# Side-chain replacements in a minibinder against a grass ELMO domain protein

The binder covered a mostly helical surface of an ELMO domain-containing protein from Poaceae, where aromatic and aliphatic side chains lay among a few charged ones. All structures and outcomes were computed rather than measured, with each effect derived by comparing predicted interfaces.

Target sequence: ISSAAKPRSLIGAVFLNLLIENDRAFDILYCITFKLMDRKWLEMHATYMDFNTVIKSTRRQLERELLLEDIQQIEDMPSYSFLAR

Starting binder (88 residues): SSDWIEELAELVKKLKKDPKAFTEFMPILSKNVLKMSEEEIEKEAEKLADLIIKLDPENPEEIRKNMLEVFKELKELLEPPYEIKKAQ

Predicted complex (target, then binder):
């Protein structure tokens, strides 16, 4: 659809560029997000009262990765490697 | 009457013994939360919190606050970081 996707932030602008390179980028990021949450849940020895902590830590890491200077495509995100596991 | 909320409450119970139940819990919650309005989030988070309180009643107000925050934070995490005009 040619109507504008409008970024809400610098992160959004970066992600829209990734989407231009790969129209599956949102679906891939969605999967990366769950893999990263699973790993953080186990690493933190979290309980159900820690869901917010895991969610916030996941968001911060994804945002840091998206702002790396070398990110040109969704596969460049370090956490992309968790999809193979 | 949401069957998925009851399923999530059972998974919370399972989480006490098996942290890998998180892998089942989060996709179910996420799929439903992404479809919700702000009003639905408030209602559905309260329903899940009430079921969790029955399983672990020590901190009911903390559980209610925490579940509401979980729904809101999860929706924000999983929504695209951009707006797409869907009416085209």
């Amino acid at each position: 659809i040619s109507s504008a996707a409008k970024p809400r932030s610098l992160i959004g602008a970066v992600f829209l560029n990734l989407l231009i390179e790969n129209d599956r980028a949102f679906d891939i990021l969605y999967c990366i997000t769950f893999k990263l949450m699973d790993r953080k849940w186990l690493e933190m020895h979290a309980t159900y009262m820690d869901f917010n902590t895991v969610i916030k830590s996941t968001r911060r890491q994804l945002e840091r990765e998206l702002l790396l200077e070398d990110i040109q495509q969704i596969e460049d995100m370090p956490s992309y490697s968790f999809l193979a596991r | 009457s949401s069957d998925w909320i009851e399923e999530l409450a059972e998974l919370v119970k399972k989480l006490k013994k098996d942290p890998k139940a998180f892998t089942e819990f989060m996709p179910i919650l996420s799929k439903n939360v992404l479809k919700m309005s702000e009003e639905e989030i408030e209602k559905e988070a309260e329903k899940l919190a009430d079921l969790i309180i029955k399983l672990d009643p020590e901190n009911p107000e903390e559980i209610r606050k925490n579940m509401l925050e979980v729904f809101k934070e999860l929706k924000e995490l999983l929504e695209p970081p951009y707006e797409i005009k869907k009416a085209q």

Initially, the binder's first two helices covered target F34, M37, W41 and F51, while its fourth ran from target M49 past I55 to F15. Each variant was built on and compared with the incumbent, the best design at that point.

## L78F and Y82N

The takeaway for L78F with Y82N was that predicted binding deteriorated. F78 kept the leucine's contacts with target Y30, T33 and F34, but N82 gave up the tyrosine's hold on target A5, F15, L16 and L19. A small amide probably covered that nonpolar patch poorly, although either replacement could have been responsible.

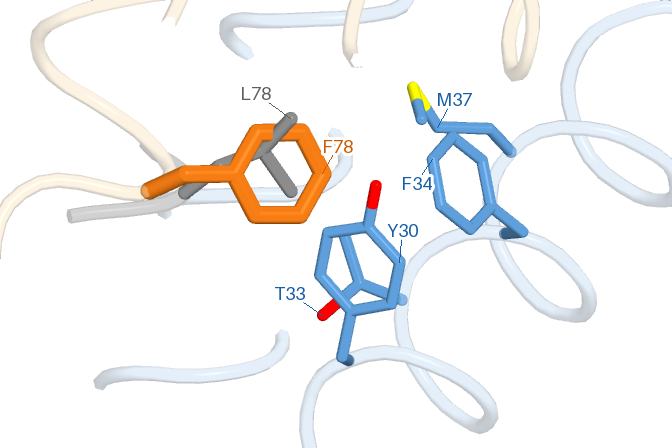
L78F beside target Y30, T33, F34 and M37, with the old side chain gray, the new one orange and target residues blue. Each close-up shows one of several predicted models, with close polar atoms joined by dashes; the text counts only contacts that most of the models share.

## V12I and F22K

Modelling of V12I with F22K indicated impaired binding. In helix 1, I12 met target Y48 as valine had. In helix 2, F22 had rested against target M37, D38, W41 and F51, whereas K22 hydrogen-bonded to the backbone of target W41, L42 and M44, and the binder moved. The new bonds apparently did not repay the lost aromatic packing.

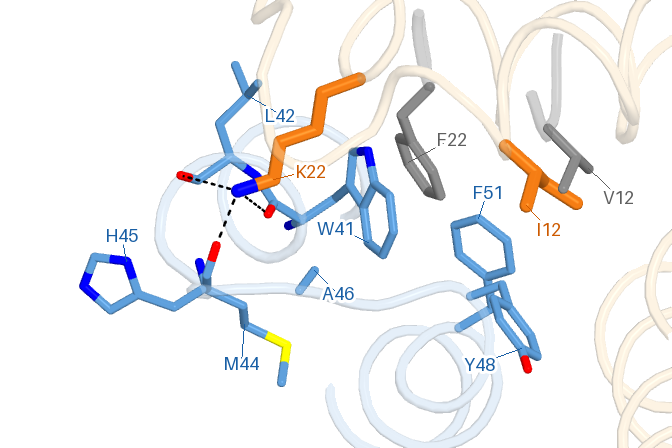
F22K and V12I with target W41, L42, Y48, F51 and nearby residues.

## K31E and Q88M

In a word, the prediction for K31E with Q88M was neutral, and the incumbent stayed. Binder position 31 only grazed target Y30 with either charge, and the terminal position 88 made no lasting contact, consistent with both being peripheral.

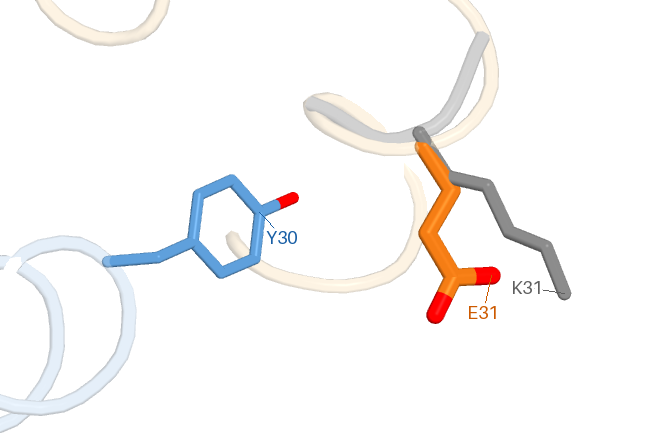
K31E near target Y30.

## E73K and E76W

With E73K and E76W, both in helix 4, predicted binding declined. E73 had lain against target K56; K73 met target N52 and I55 but placed a positive charge near K56. W76 turned a marginal contact with target R59 into packing and a backbone hydrogen bond. Removing two acids beside basic residues may have cost more than this gained.

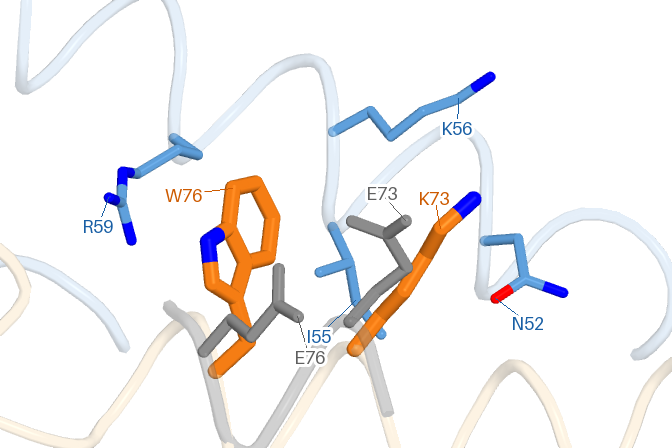
E73K and E76W with target N52, I55, K56 and R59.

## S30A and V70T

The model gave improved binding for S30A with V70T, and this variant became the incumbent. Binder position 30 still touched target F34, and position 70 still touched target F51, so the contacts did not explain the gain. Alanine may have stabilized helix 2 and suited the aromatic ring better than serine, but its contribution was not isolated.

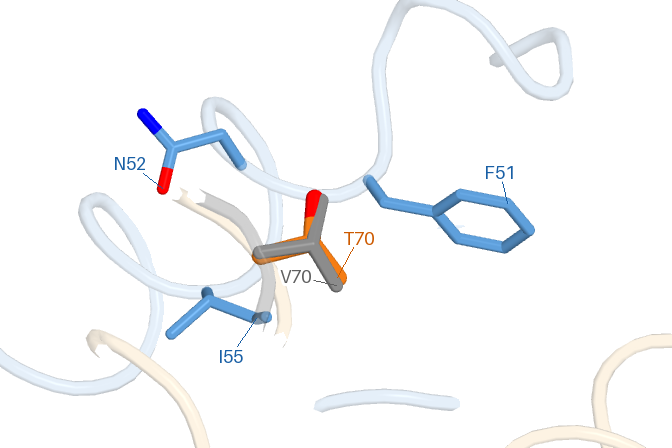
V70T with target F51, N52 and I55.

## A30F and I63V

A30F with I63V was, in short, predicted to be much worse. V63 retained the isoleucine's contact with target M49. Binder F30 reached target Y30 as well as F34, but binder L34 lost target Y30 and binder L74 lost target M37. The ring may have wedged apart surfaces that alanine had allowed to meet.

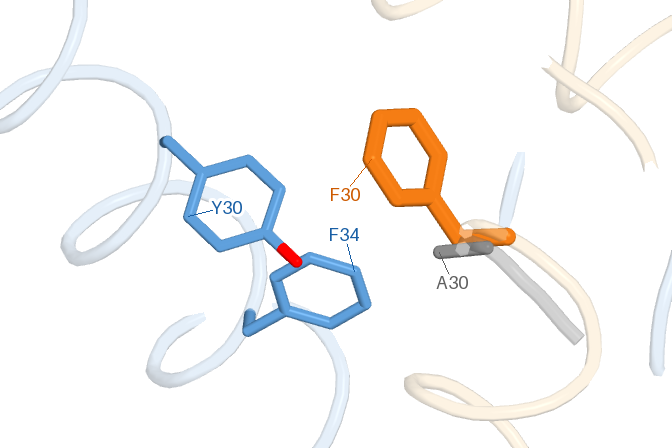
A30F with target Y30 and F34.

## F25L and A30D

For F25L with A30D, expected binding deteriorated sharply. L25 only brushed target F51, which the phenylalanine had packed against. D30 hydrogen-bonded to target Y30 but left target F34, and binder M26 lost target M37. Thinner packing and a carboxylate among aromatic rings were both plausible causes.

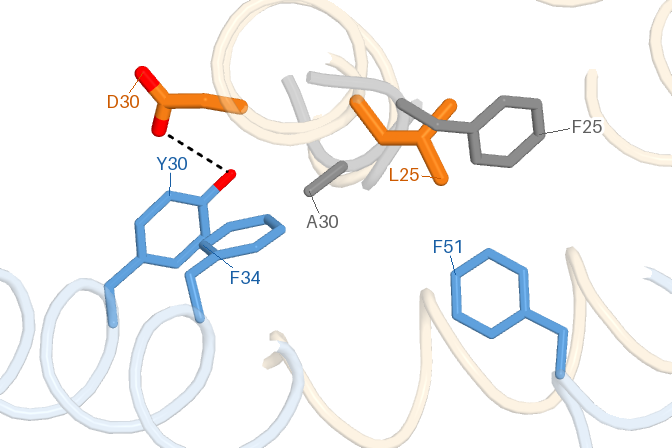
A30D and F25L with target Y30, F34 and F51, the old binder laid onto the new pose.

## L34F and E83K

The computed result for L34F with E83K was weaker binding. Binder L34 had touched target Y30, while E83 had contacted target R8 and formed a backbone hydrogen bond with target K6. Neither new residue held a stable contact. Lysine was plausibly unwelcome beside those basic residues, though the loss at position 34 may also have mattered.

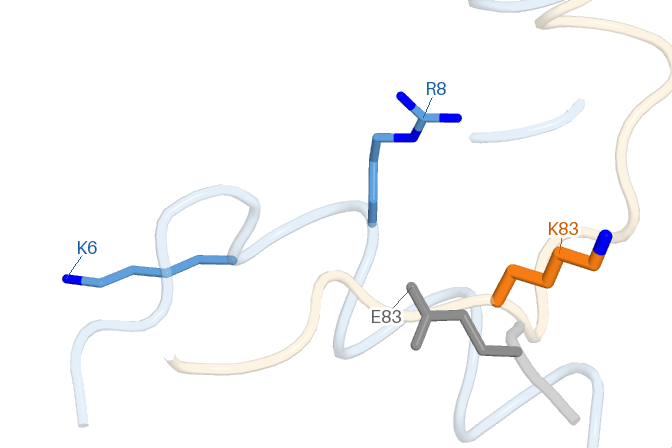
E83K with target K6 and R8.

## P19I and L78F

The predicted verdict on P19I with L78F was worse. In helix 2, I19 touched target W41 and L42 but lacked the proline's backbone hydrogen bond to W41. F78 added target M37 to the leucine's partners, while binder L74 lost it. That loss had also accompanied the earlier L78F variant, suggesting that the ring disturbed neighboring packing.

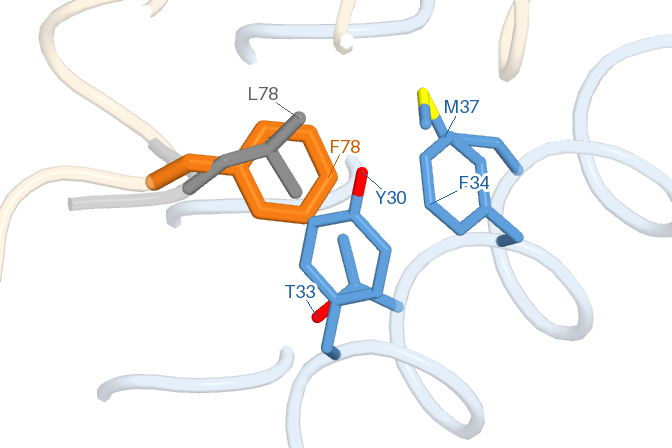
L78F with target Y30, T33, F34 and M37.

## E76D and L77W

With E76D and L77W, modelled binding fell steeply. D76 formed a salt bridge with target R59, which glutamate had scarcely reached. W77 kept the leucine's contacts with target T33, I55, T58 and R59 and added M37, which binder L74 again lost. The indole may have been too large for this groove.

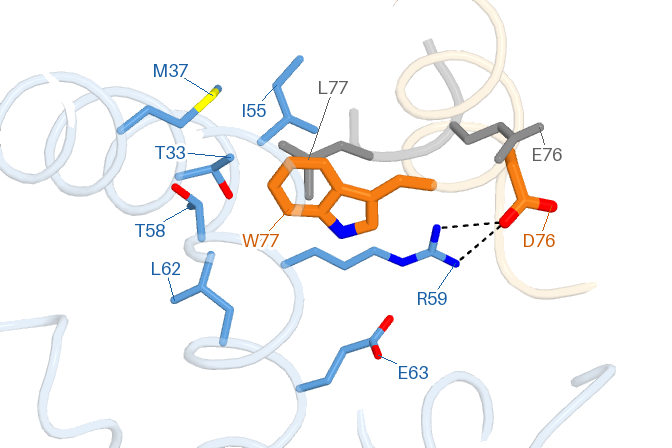
L77W and E76D with target T33, M37, I55, T58, R59 and nearby residues.

## P81F and K85Y

Modelling of P81F with K85Y indicated improved binding, and both replacements joined the new incumbent. Near the end of helix 4, P81 had touched target G12 and F15, and P81 and K85 had made backbone hydrogen bonds to target R8 and A4, respectively. F81 instead sat among target I11, F15, F26, L29 and L66, while Y85 covered target L19 and F26. Burying this hydrophobic patch probably outweighed the lost bonds, although the two rings' contributions were not separated.

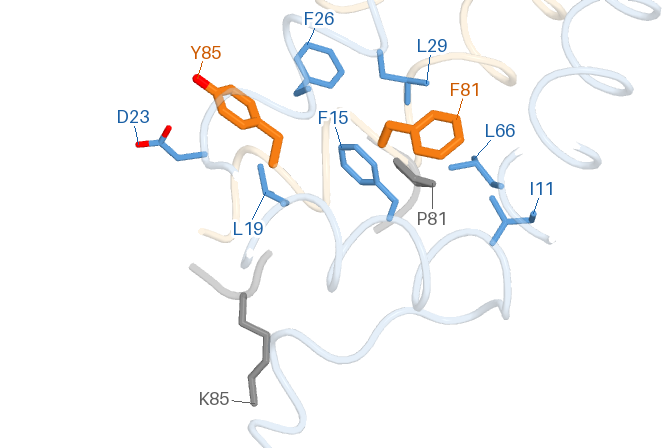
P81F and K85Y with target I11, F15, L19, D23, F26, L29 and L66.

## E73A and E76D

E73A with E76D was neutral in the prediction and was not retained. A73 touched target I55 in place of K56, and position 76 stayed at the fringe of target R59. The acid at 73 thus appeared dispensable. Tolerance of D76 also pointed toward L77W as the cause of the earlier steep decline, though the incumbent had since changed.

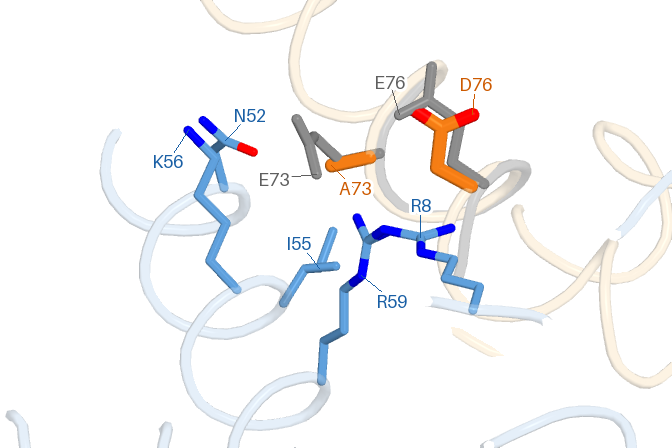
E73A and E76D with target R8, N52, I55, K56 and R59.

## F25I and L74M

For F25I with L74M, predicted binding held steady, leaving the incumbent in place. I25 preserved the contact with target F51, and M74 kept target M37 while adding I55. Both sites seemed to accept another hydrophobic side chain that still reached its partner.

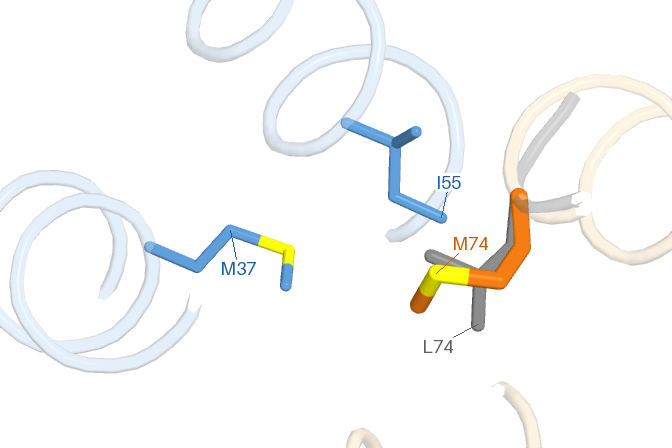
L74M with target M37 and I55.

## P19W and L78N

The model returned impaired binding for P19W with L78N. W19 touched target L42, as proline had, and N78 remained against target Y30, but binder A30 lost target Y30 and binder L74 lost target M37. A polar amide may have loosened this nonpolar cluster, although a cost from replacing the proline could not be excluded.

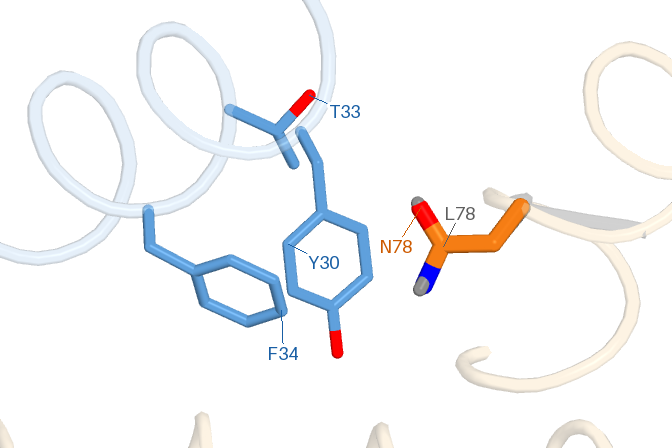
L78N with target Y30, T33 and F34.

## P27D and I84Q

Summed up, P27D with I84Q made little predicted difference and was not carried forward. D27 kept the proline's contact with target F34 and added a hydrogen bond to target Y30. Q84 met target P7, G12, F15 and L16, as isoleucine had. Binder A30 lost target F34 and Y85 lost target L19, so gains and losses may have cancelled.

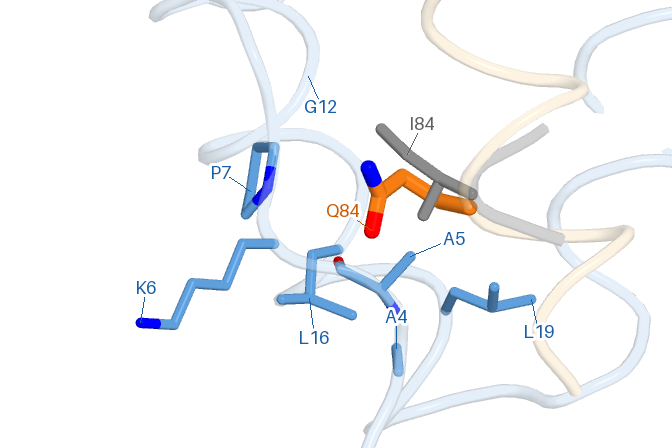
I84Q with target P7, G12, L16, L19 and nearby residues.

## A30I and L34P

With A30I and L34P, expected binding dropped greatly. I30 touched target Y30 and F34, like alanine, while P34 lost the leucine's faint contact with target Y30. Binder T23 also lost its hydrogen bond to target D38. A branched side chain in a tight space, or a proline distorting helix 2, could have accounted for the result.

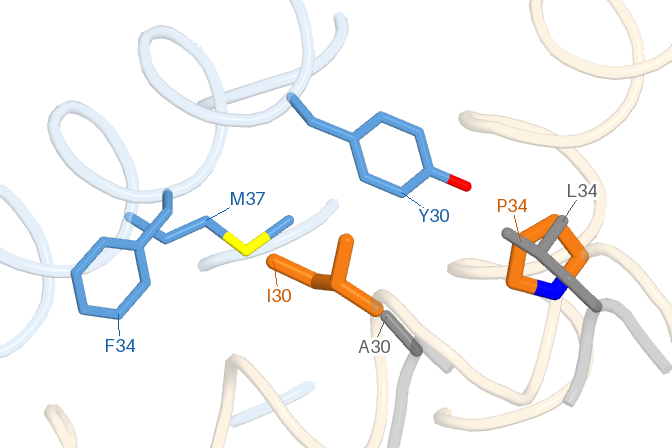
A30I and L34P with target Y30, F34 and M37.

## E69N and L74M

The computed result for E69N with L74M was essentially unaltered binding, so the incumbent stood. N69 settled against target N52, which glutamate had only skimmed, and M74 again reached target I55 as well as M37. These added contacts brought no evident advantage.

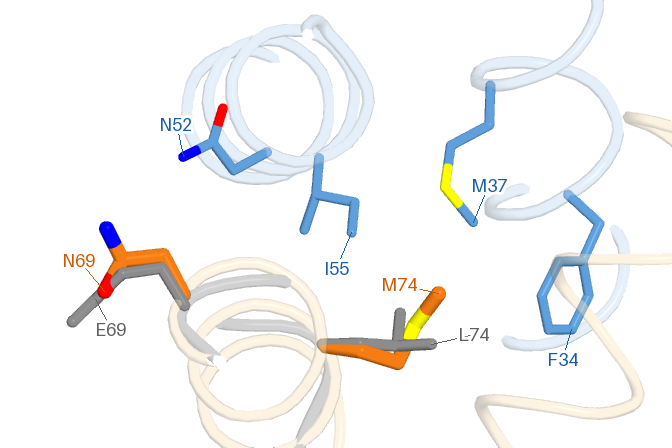
L74M and E69N with target F34, M37, N52 and I55.

## The final design and the target's preferences

The best design carried S30A, V70T, P81F and K85Y. It was predicted to bind far better than the starting design, with a confidently modelled interface.

Final binder: SSDWIEELAELVKKLKKDPKAFTEFMPILAKNVLKMSEEEIEKEAEKLADLIIKLDPENPEEIRKNMLETFKELKELLEPFYEIYKAQ

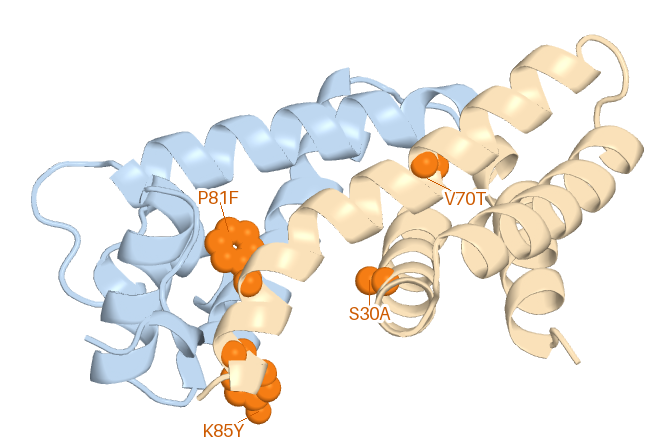
The final complex, with the target pale blue, the binder pale orange and side chains that differ from the start as orange spheres.

The predictions favored hydrophobic coverage of two regions of the target. Around target F34, M37, W41 and F51, they supported keeping binder F22 and M26, a hydrophobic residue at 25 that reaches F51, and leucine or methionine at 74. Target Y48 and D38 received hydrogen bonds from binder D56 and T23, respectively. On the patch formed by target I11, F15, L19, F26, L29 and L66, the predictions favored the aromatic pair F81 and Y85.

Between these regions, they favored a close fit: alanine at binder position 30, introduced together with T70, and leucine at 77 and 78. Every variant that separated binder L74 from target M37 fared worse. The changes to avoid were bulk or charge at 30, large rings at 77 or 78, proline at 34, and lysine at 22 or facing the target's basic residues, although each was tested only alongside another replacement. Extra polar contacts did not reliably improve predicted binding, particularly when hydrophobic packing was lost with them.